Designing a minibinder against a bacterial GxxExxY protein

The target was a bacterial GxxExxY protein: MSDLNVISGDIIKAAIEVHKELGPGLLESVYRKCLAKVLRDMGYEVDEEIYLPLTFRGSVVEENAYRIDLLVNKSVIVEVKSVGELKPLFSKQTGTYLKLMDLQLGLLINFNVSLLKDGIKRIVNNFEQ

The starting minibinder was: MEEEYKMKFKELDERLAKLIRDYKEEMKNGKDREKIEAEFEKKLEKLNDEYVDLYIDYFTSQQ

The two are predicted to dock like this:
Amino acid sequence: MSDLNVISGDIIKAAIEVHKELGPGLLESVYRKCLAKVLRDMGYEVDEEIYLPLTFRGSVVEENAYRIDLLVNKSVIVEVKSVGELKPLFSKQTGTYLKLMDLQLGLLINFNVSLLKDGIKRIVNNFEQ
Amino acid sequence: MEEEYKMKFKELDERLAKLIRDYKEEMKNGKDREKIEAEFEKKLEKLNDEYVDLYIDYFTSQQ
């Protein structure tokens, strides 16, 4: 747990740096790419655009049904948005990805804000022990 | 200074663990599972917001 707190804290620090340099109003992909770069410069392993299948009634009905924006150190999911308002659905989608990947912690970050802290949501799954 | 934040994060982790344990016990023995779920989600969201605030406070204090 403390390792995930360190990793997620560094992700937030990196996101603040990206937001400070670029400001709001850019495409989602710009923020994702810059965030991945800053995290890699910090020494983290970052996987981008991980696709997950949709399984329904025991069958895969879509191979590339979901796309996770970033996975940091194989342990923390980061979903990047550049939207006028975060919707509750985005948090639920992130929670679904955590369950599918059997991971505990995710961050949902909307860069289209004046102060980045207002764009950050923390999401947890199976937070035990 | 850094130890102060380490203790604050530990306190949040302990509150999260307790929140989850309490939720699991209520779901085993409780009536009105929808009410139990809704209250858990509300408390969890508030606690997650406290984590984000603490992360930011910590990093701004390092600058």

All structures and binding effects here, however plausible, were computed rather than measured.

The first step combined L16V and E41W. Binder Leu16 grazed target Arg122, while binder Glu41 had no lasting contact. Predicted affinity fell sharply, so the starting design remained the template. No reliable binding pose emerged, and such sparse original contacts did not explain why.

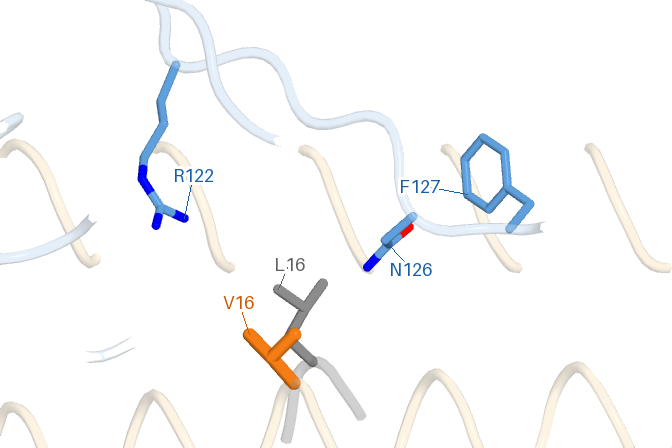
L16V near target Arg122, Asn126 and Phe127, with the old side chain gray, the new one orange and target residues blue. Each close-up shows one of several predicted models, with close polar atoms joined by dashes; only those that persist from model to model count as bonds in the text.

The next step paired K24H with I56F. Binder Lys24 brushed target Glu128, and binder Ile56 rested against target Lys117. Predicted affinity rose, and this became the template. His24 only skimmed target Asn126, but Phe56 reached target Ile12, Ile16, Leu116 and Ile120 as well as Lys117. The ring probably filled this largely hydrophobic patch better, although neither replacement was tested alone.

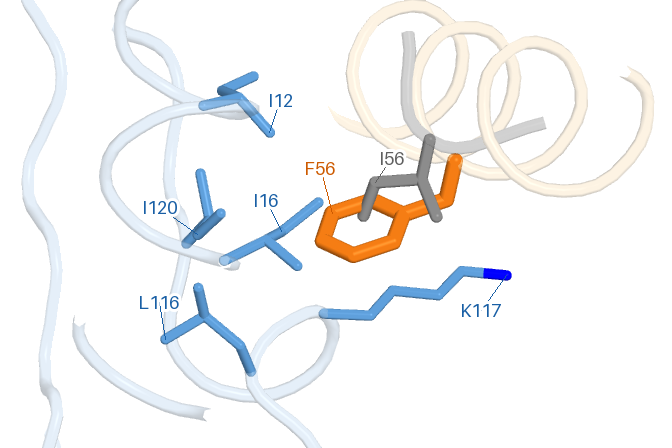
I56F with target Ile12, Ile16, Leu116, Lys117 and Ile120.

Then came E14Q and Y55L. Binder Glu14 had no stable partner, whereas binder Tyr55 lay against target Asn5, Gly9 and Ile12, hydrogen bonding to Ser8 and the Asn5 backbone. The variant greatly underperformed the template in silico. Leu55 kept only target Gly9 and Ile12, suggesting a cost to losing both the ring's reach and its hydrogen bonds.

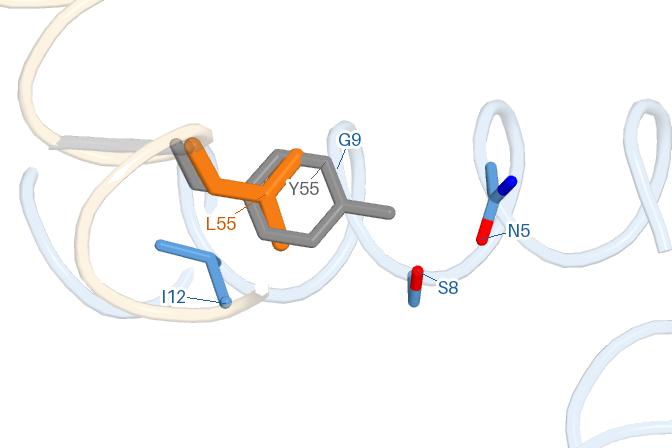
Y55L with target Asn5, Ser8, Gly9 and Ile12.

N48E and F56W replaced binder Asn48, which hydrogen bonded to the backbone and side chain of target Arg122, and Phe56, the ring in the hydrophobic patch. Predicted affinity was much lower. Glu48 traded those bonds for a salt bridge to the same arginine, while Trp56 gained target Leu115 but lost Ile12 and Ile120. Either the missing backbone bond or an oversized ring could have been responsible.

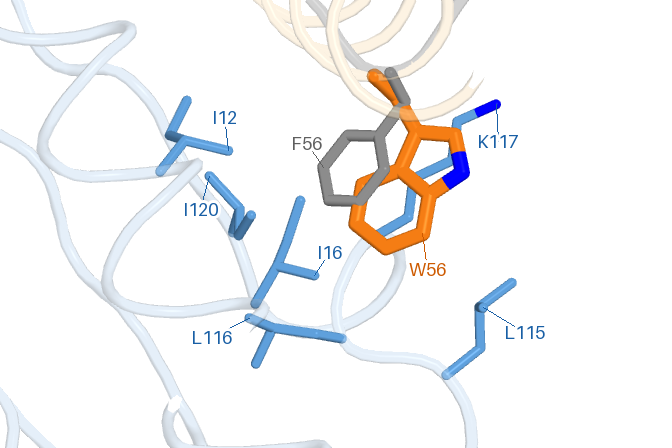
F56W with target Ile12, Ile16, Leu115, Leu116, Lys117 and Ile120.

The following step made L16Q and F56Y, changing the binder leucine that now lay against target Val124 and, again, the ring in the patch. The pair was predicted to weaken binding. Gln16 hydrogen bonded to target Arg122, but Tyr56 retained only target Ile16 and Lys117. A hydroxyl is costly to bury without a partner, which may have displaced the ring.

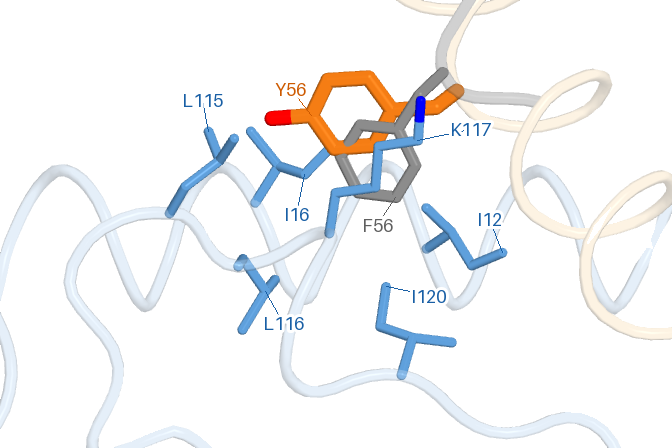
F56Y with target Ile12, Ile16, Leu115, Leu116, Lys117 and Ile120.

Y51Q came with D53P. Binder Tyr51 leaned on target Arg122, and binder Asp53 formed a salt bridge with target Lys117. Predicted affinity decreased steeply, and the variant could not be placed with confidence. Proline may have disrupted the binder's second helix, though losing the tyrosine could also have mattered.

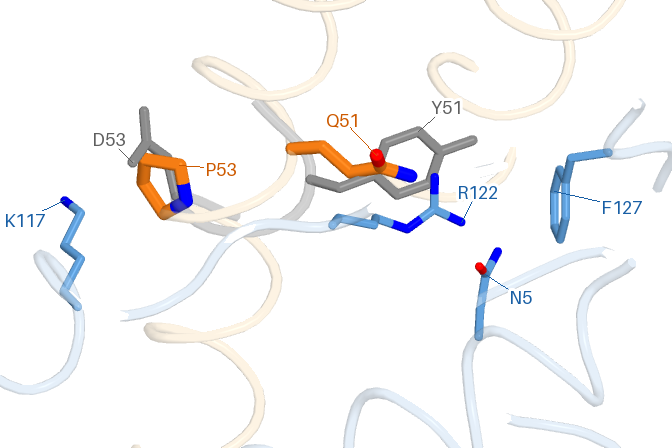
Y51Q and D53P, overlaid on the template's pose, with target Asn5, Lys117, Arg122 and Phe127.

Next were L44F and D49E. Binder Leu44 touched target Val124, and binder Asp49 paired with target Lys121. Predicted affinity fell far below the template's. Phe44 still met the valine, but Glu49 lost the salt bridge, and binder Asn48 lost its bond to the target Arg122 backbone. The larger side chains may have shifted the helix along the target strand.

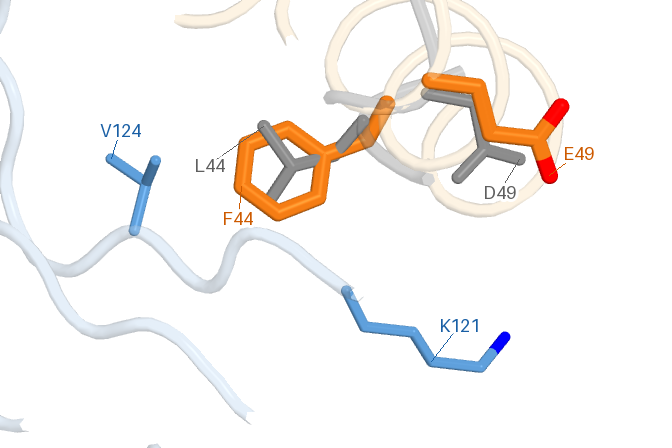
L44F and D49E with target Lys121 and Val124.

I20L and Y55Q altered binder Ile20, in light contact with target Asn126 and Phe127, and Tyr55, which lay along the target's first helix. Predicted affinity was about unchanged, and the template stayed. Leu20 met target Asn126, while Gln55 kept target Gly9, Ile12 and the Ser8 hydrogen bond. That bond might explain why glutamine fared better than leucine at 55, although the accompanying replacements differed.

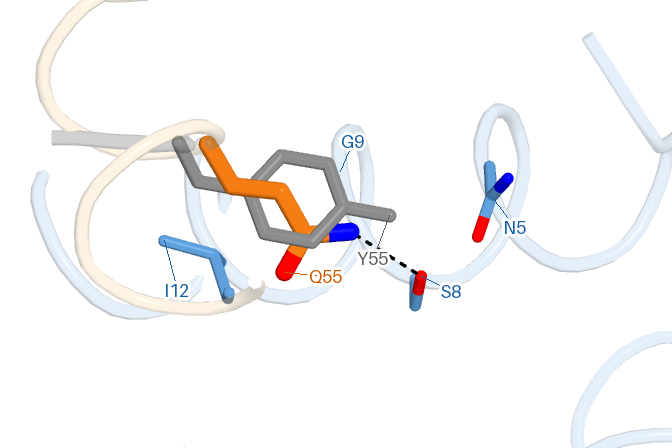
Y55Q with target Asn5, Ser8, Gly9 and Ile12.

L44A and Y55W revisited the binder leucine against target Val124 and the tyrosine bonded to target Asn5 and Ser8. This variant outperformed the template in silico and replaced it. Ala44 scarcely reached the valine. Trp55 gave up the hydrogen bonds but covered target Met1, Asn5, Gly9 and Ile12, and the binder's own Met1 and Phe9 also met target Met1. Broader nonpolar packing plausibly outweighed the lost bonds, though the alanine may have contributed.

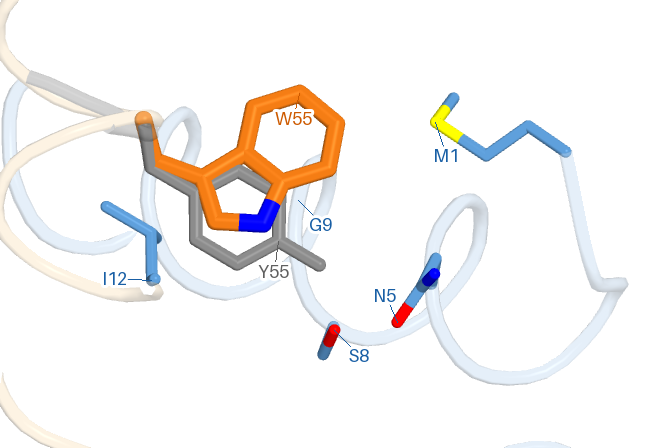
Y55W with target Met1, Asn5, Ser8, Gly9 and Ile12.

E50Q and D53S followed. Binder Glu50 had no persistent contact, and binder Asp53 held its salt bridge to target Lys117. Predicted affinity hardly moved, and neither replacement was kept. Ser53 only grazed the lysine, suggesting that the bridge was dispensable and that its loss alone did not explain the earlier proline result.

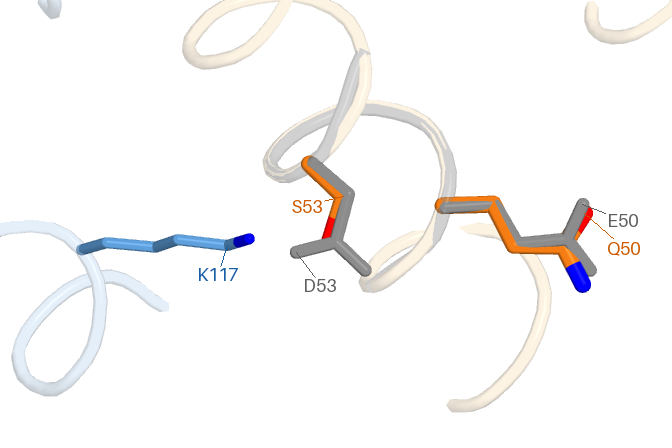
D53S and E50Q with target Lys117.

W55N and F56D changed the neighboring binder rings that covered the target's first helix and hydrophobic patch. Predicted affinity was far lower, with no dependable pose. Small polar side chains probably could not replace that packing, and burying an aspartate among isoleucines would be costly.

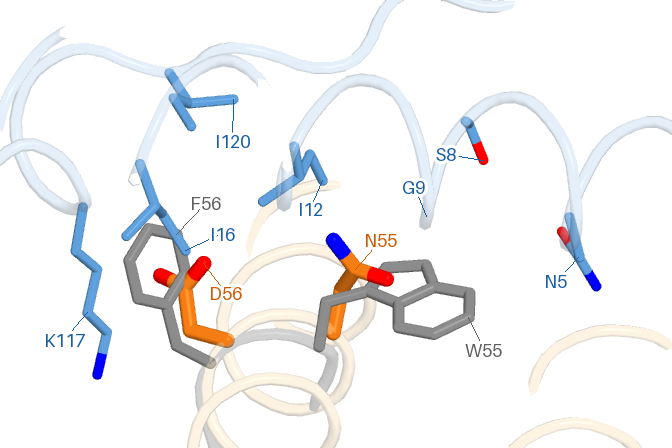
W55N and F56D, overlaid on the template's pose, with target Asn5, Ser8, Gly9, Ile12, Ile16, Lys117 and Ile120.

Another step joined R21G and F59Y. Binder Arg21 brushed target Glu128, while binder Phe59 sat on target Ile12, Lys13 and Ile16. The variant roughly matched the template in silico and was set aside. Gly21 made no lasting contact, and Tyr59 exchanged target Ile16 for Gly9, hydrogen bonding to its backbone. Having found a partner, a hydroxyl seemed tolerable here.

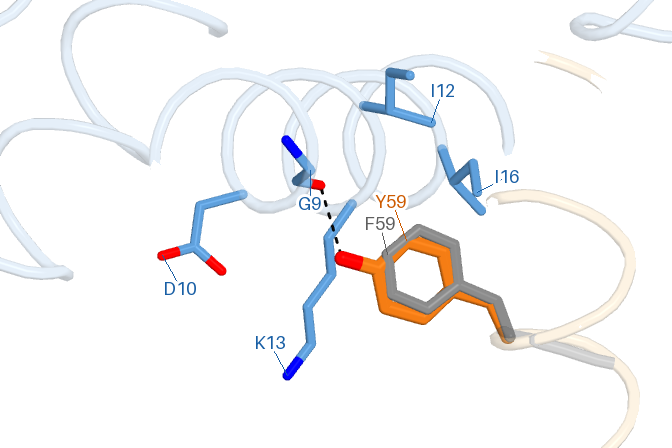
F59Y with target Gly9, Asp10, Ile12, Lys13 and Ile16.

A17T and N48G replaced binder Ala17, which had no regular partner, and Asn48, which bonded to target Arg122 and touched Val124. Predicted affinity held about level, leaving the template in place. Gly48 barely reached the arginine, so the contacts did not explain this tolerance. It did suggest that lost Asn48 bonds were insufficient to account for the earlier declines.

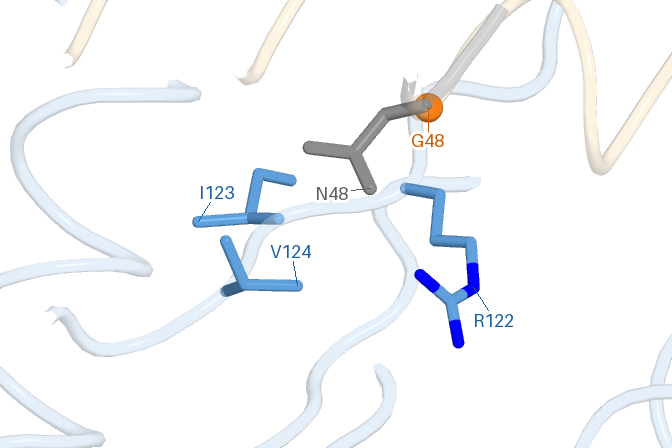
N48G with target Arg122, Ile123 and Val124.

F9V was then combined with F56I. Binder Phe9 touched target Met1, and binder Phe56 still filled the hydrophobic patch. Together they were predicted to weaken binding greatly, and no convincing pose was found. Isoleucine probably covered the patch less well, but the starting design had a pose with Ile56, so F9V or the intervening replacements likely mattered too.

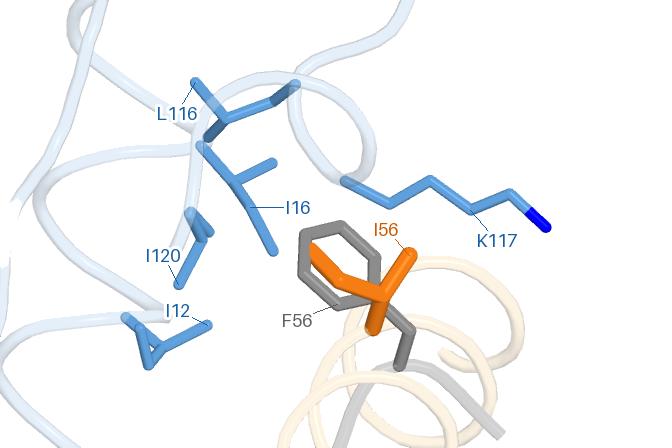
F56I with target Ile12, Ile16, Leu116, Lys117 and Ile120.

Y23Q and W55Q changed binder Tyr23, which lay against and hydrogen bonded to target Asn126, and Trp55, which spanned target Met1 to Ile12. Predicted affinity decreased sharply. Gln23 kept the bond without the packing, and Gln55 held only target Ile12 and a bond to Ser8. Binder Phe56 also lost target Leu116. Glutamine at 55 had seemed a fair substitute for tyrosine, so the cost may have come from losing tryptophan's broader surface, the Tyr23 ring, or both.

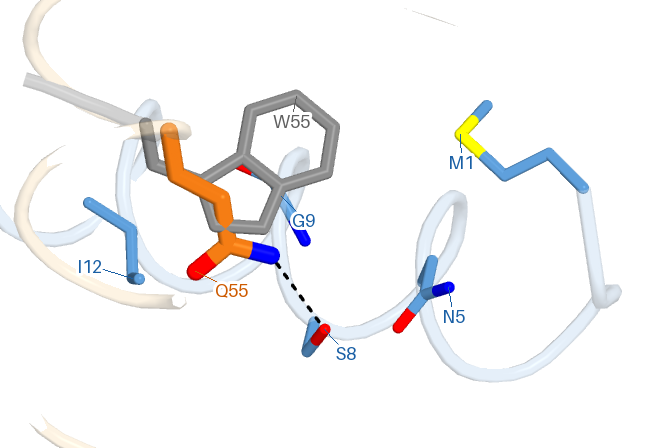
W55Q with target Met1, Asn5, Ser8, Gly9 and Ile12.

F40Y was paired with V52I. Binder Phe40 rested on target Asn126, and binder Val52 on target Ile120. Predicted affinity stayed much the same, and the template was retained. Ile52 added target Arg122, but Tyr40 only skimmed target Val124, and binder Tyr23 lost its hold on target Asn126. Gains and losses may have cancelled.

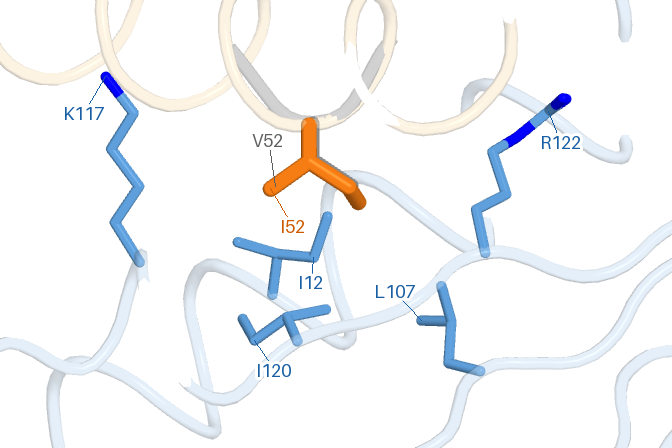
V52I with target Ile12, Leu107, Lys117, Ile120 and Arg122.

The best design carried K24H, L44A, Y55W and I56F, and its predicted affinity was far higher than the starting design's: MEEEYKMKFKELDERLAKLIRDYHEEMKNGKDREKIEAEFEKKAEKLNDEYVDLWFDYFTSQQ

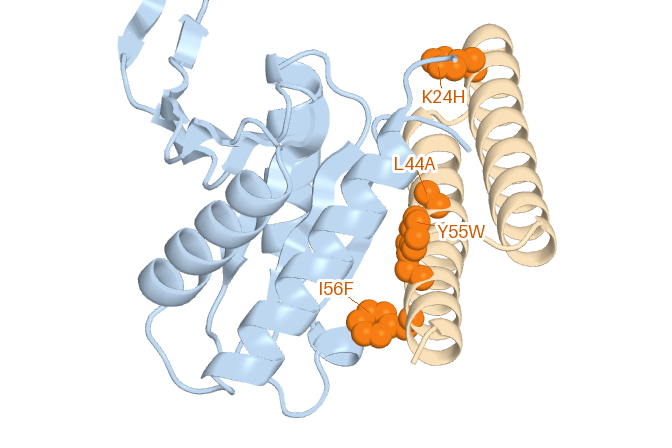
The final complex, with the target pale blue, the binder pale orange and side chains differing from the start as orange spheres.

Overall, the predictions favored an aromatic cluster near the end of the binder's second helix: tryptophan at 55 across target Met1, Asn5, Gly9 and Ile12, phenylalanine at 56 among target Ile12, Ile16, Leu116 and Ile120, and phenylalanine or tyrosine at 59 beside target Lys13. Valine or isoleucine suited binder position 52. The confidently modelled final interface also paired binder Glu45 and Asp49 with target Lys121, and set binder Tyr23 and His24 against the target's tail, whereas the bonds from binder Asn48 and Asp53 appeared dispensable.

The predictions disfavored variants with a smaller, larger or more polar residue at 56, those giving up Trp55 for a small polar residue, and those with proline inside the second helix or bulkier residues at both 44 and 49. Because replacements always came in pairs, each preference for a single position remained an inference.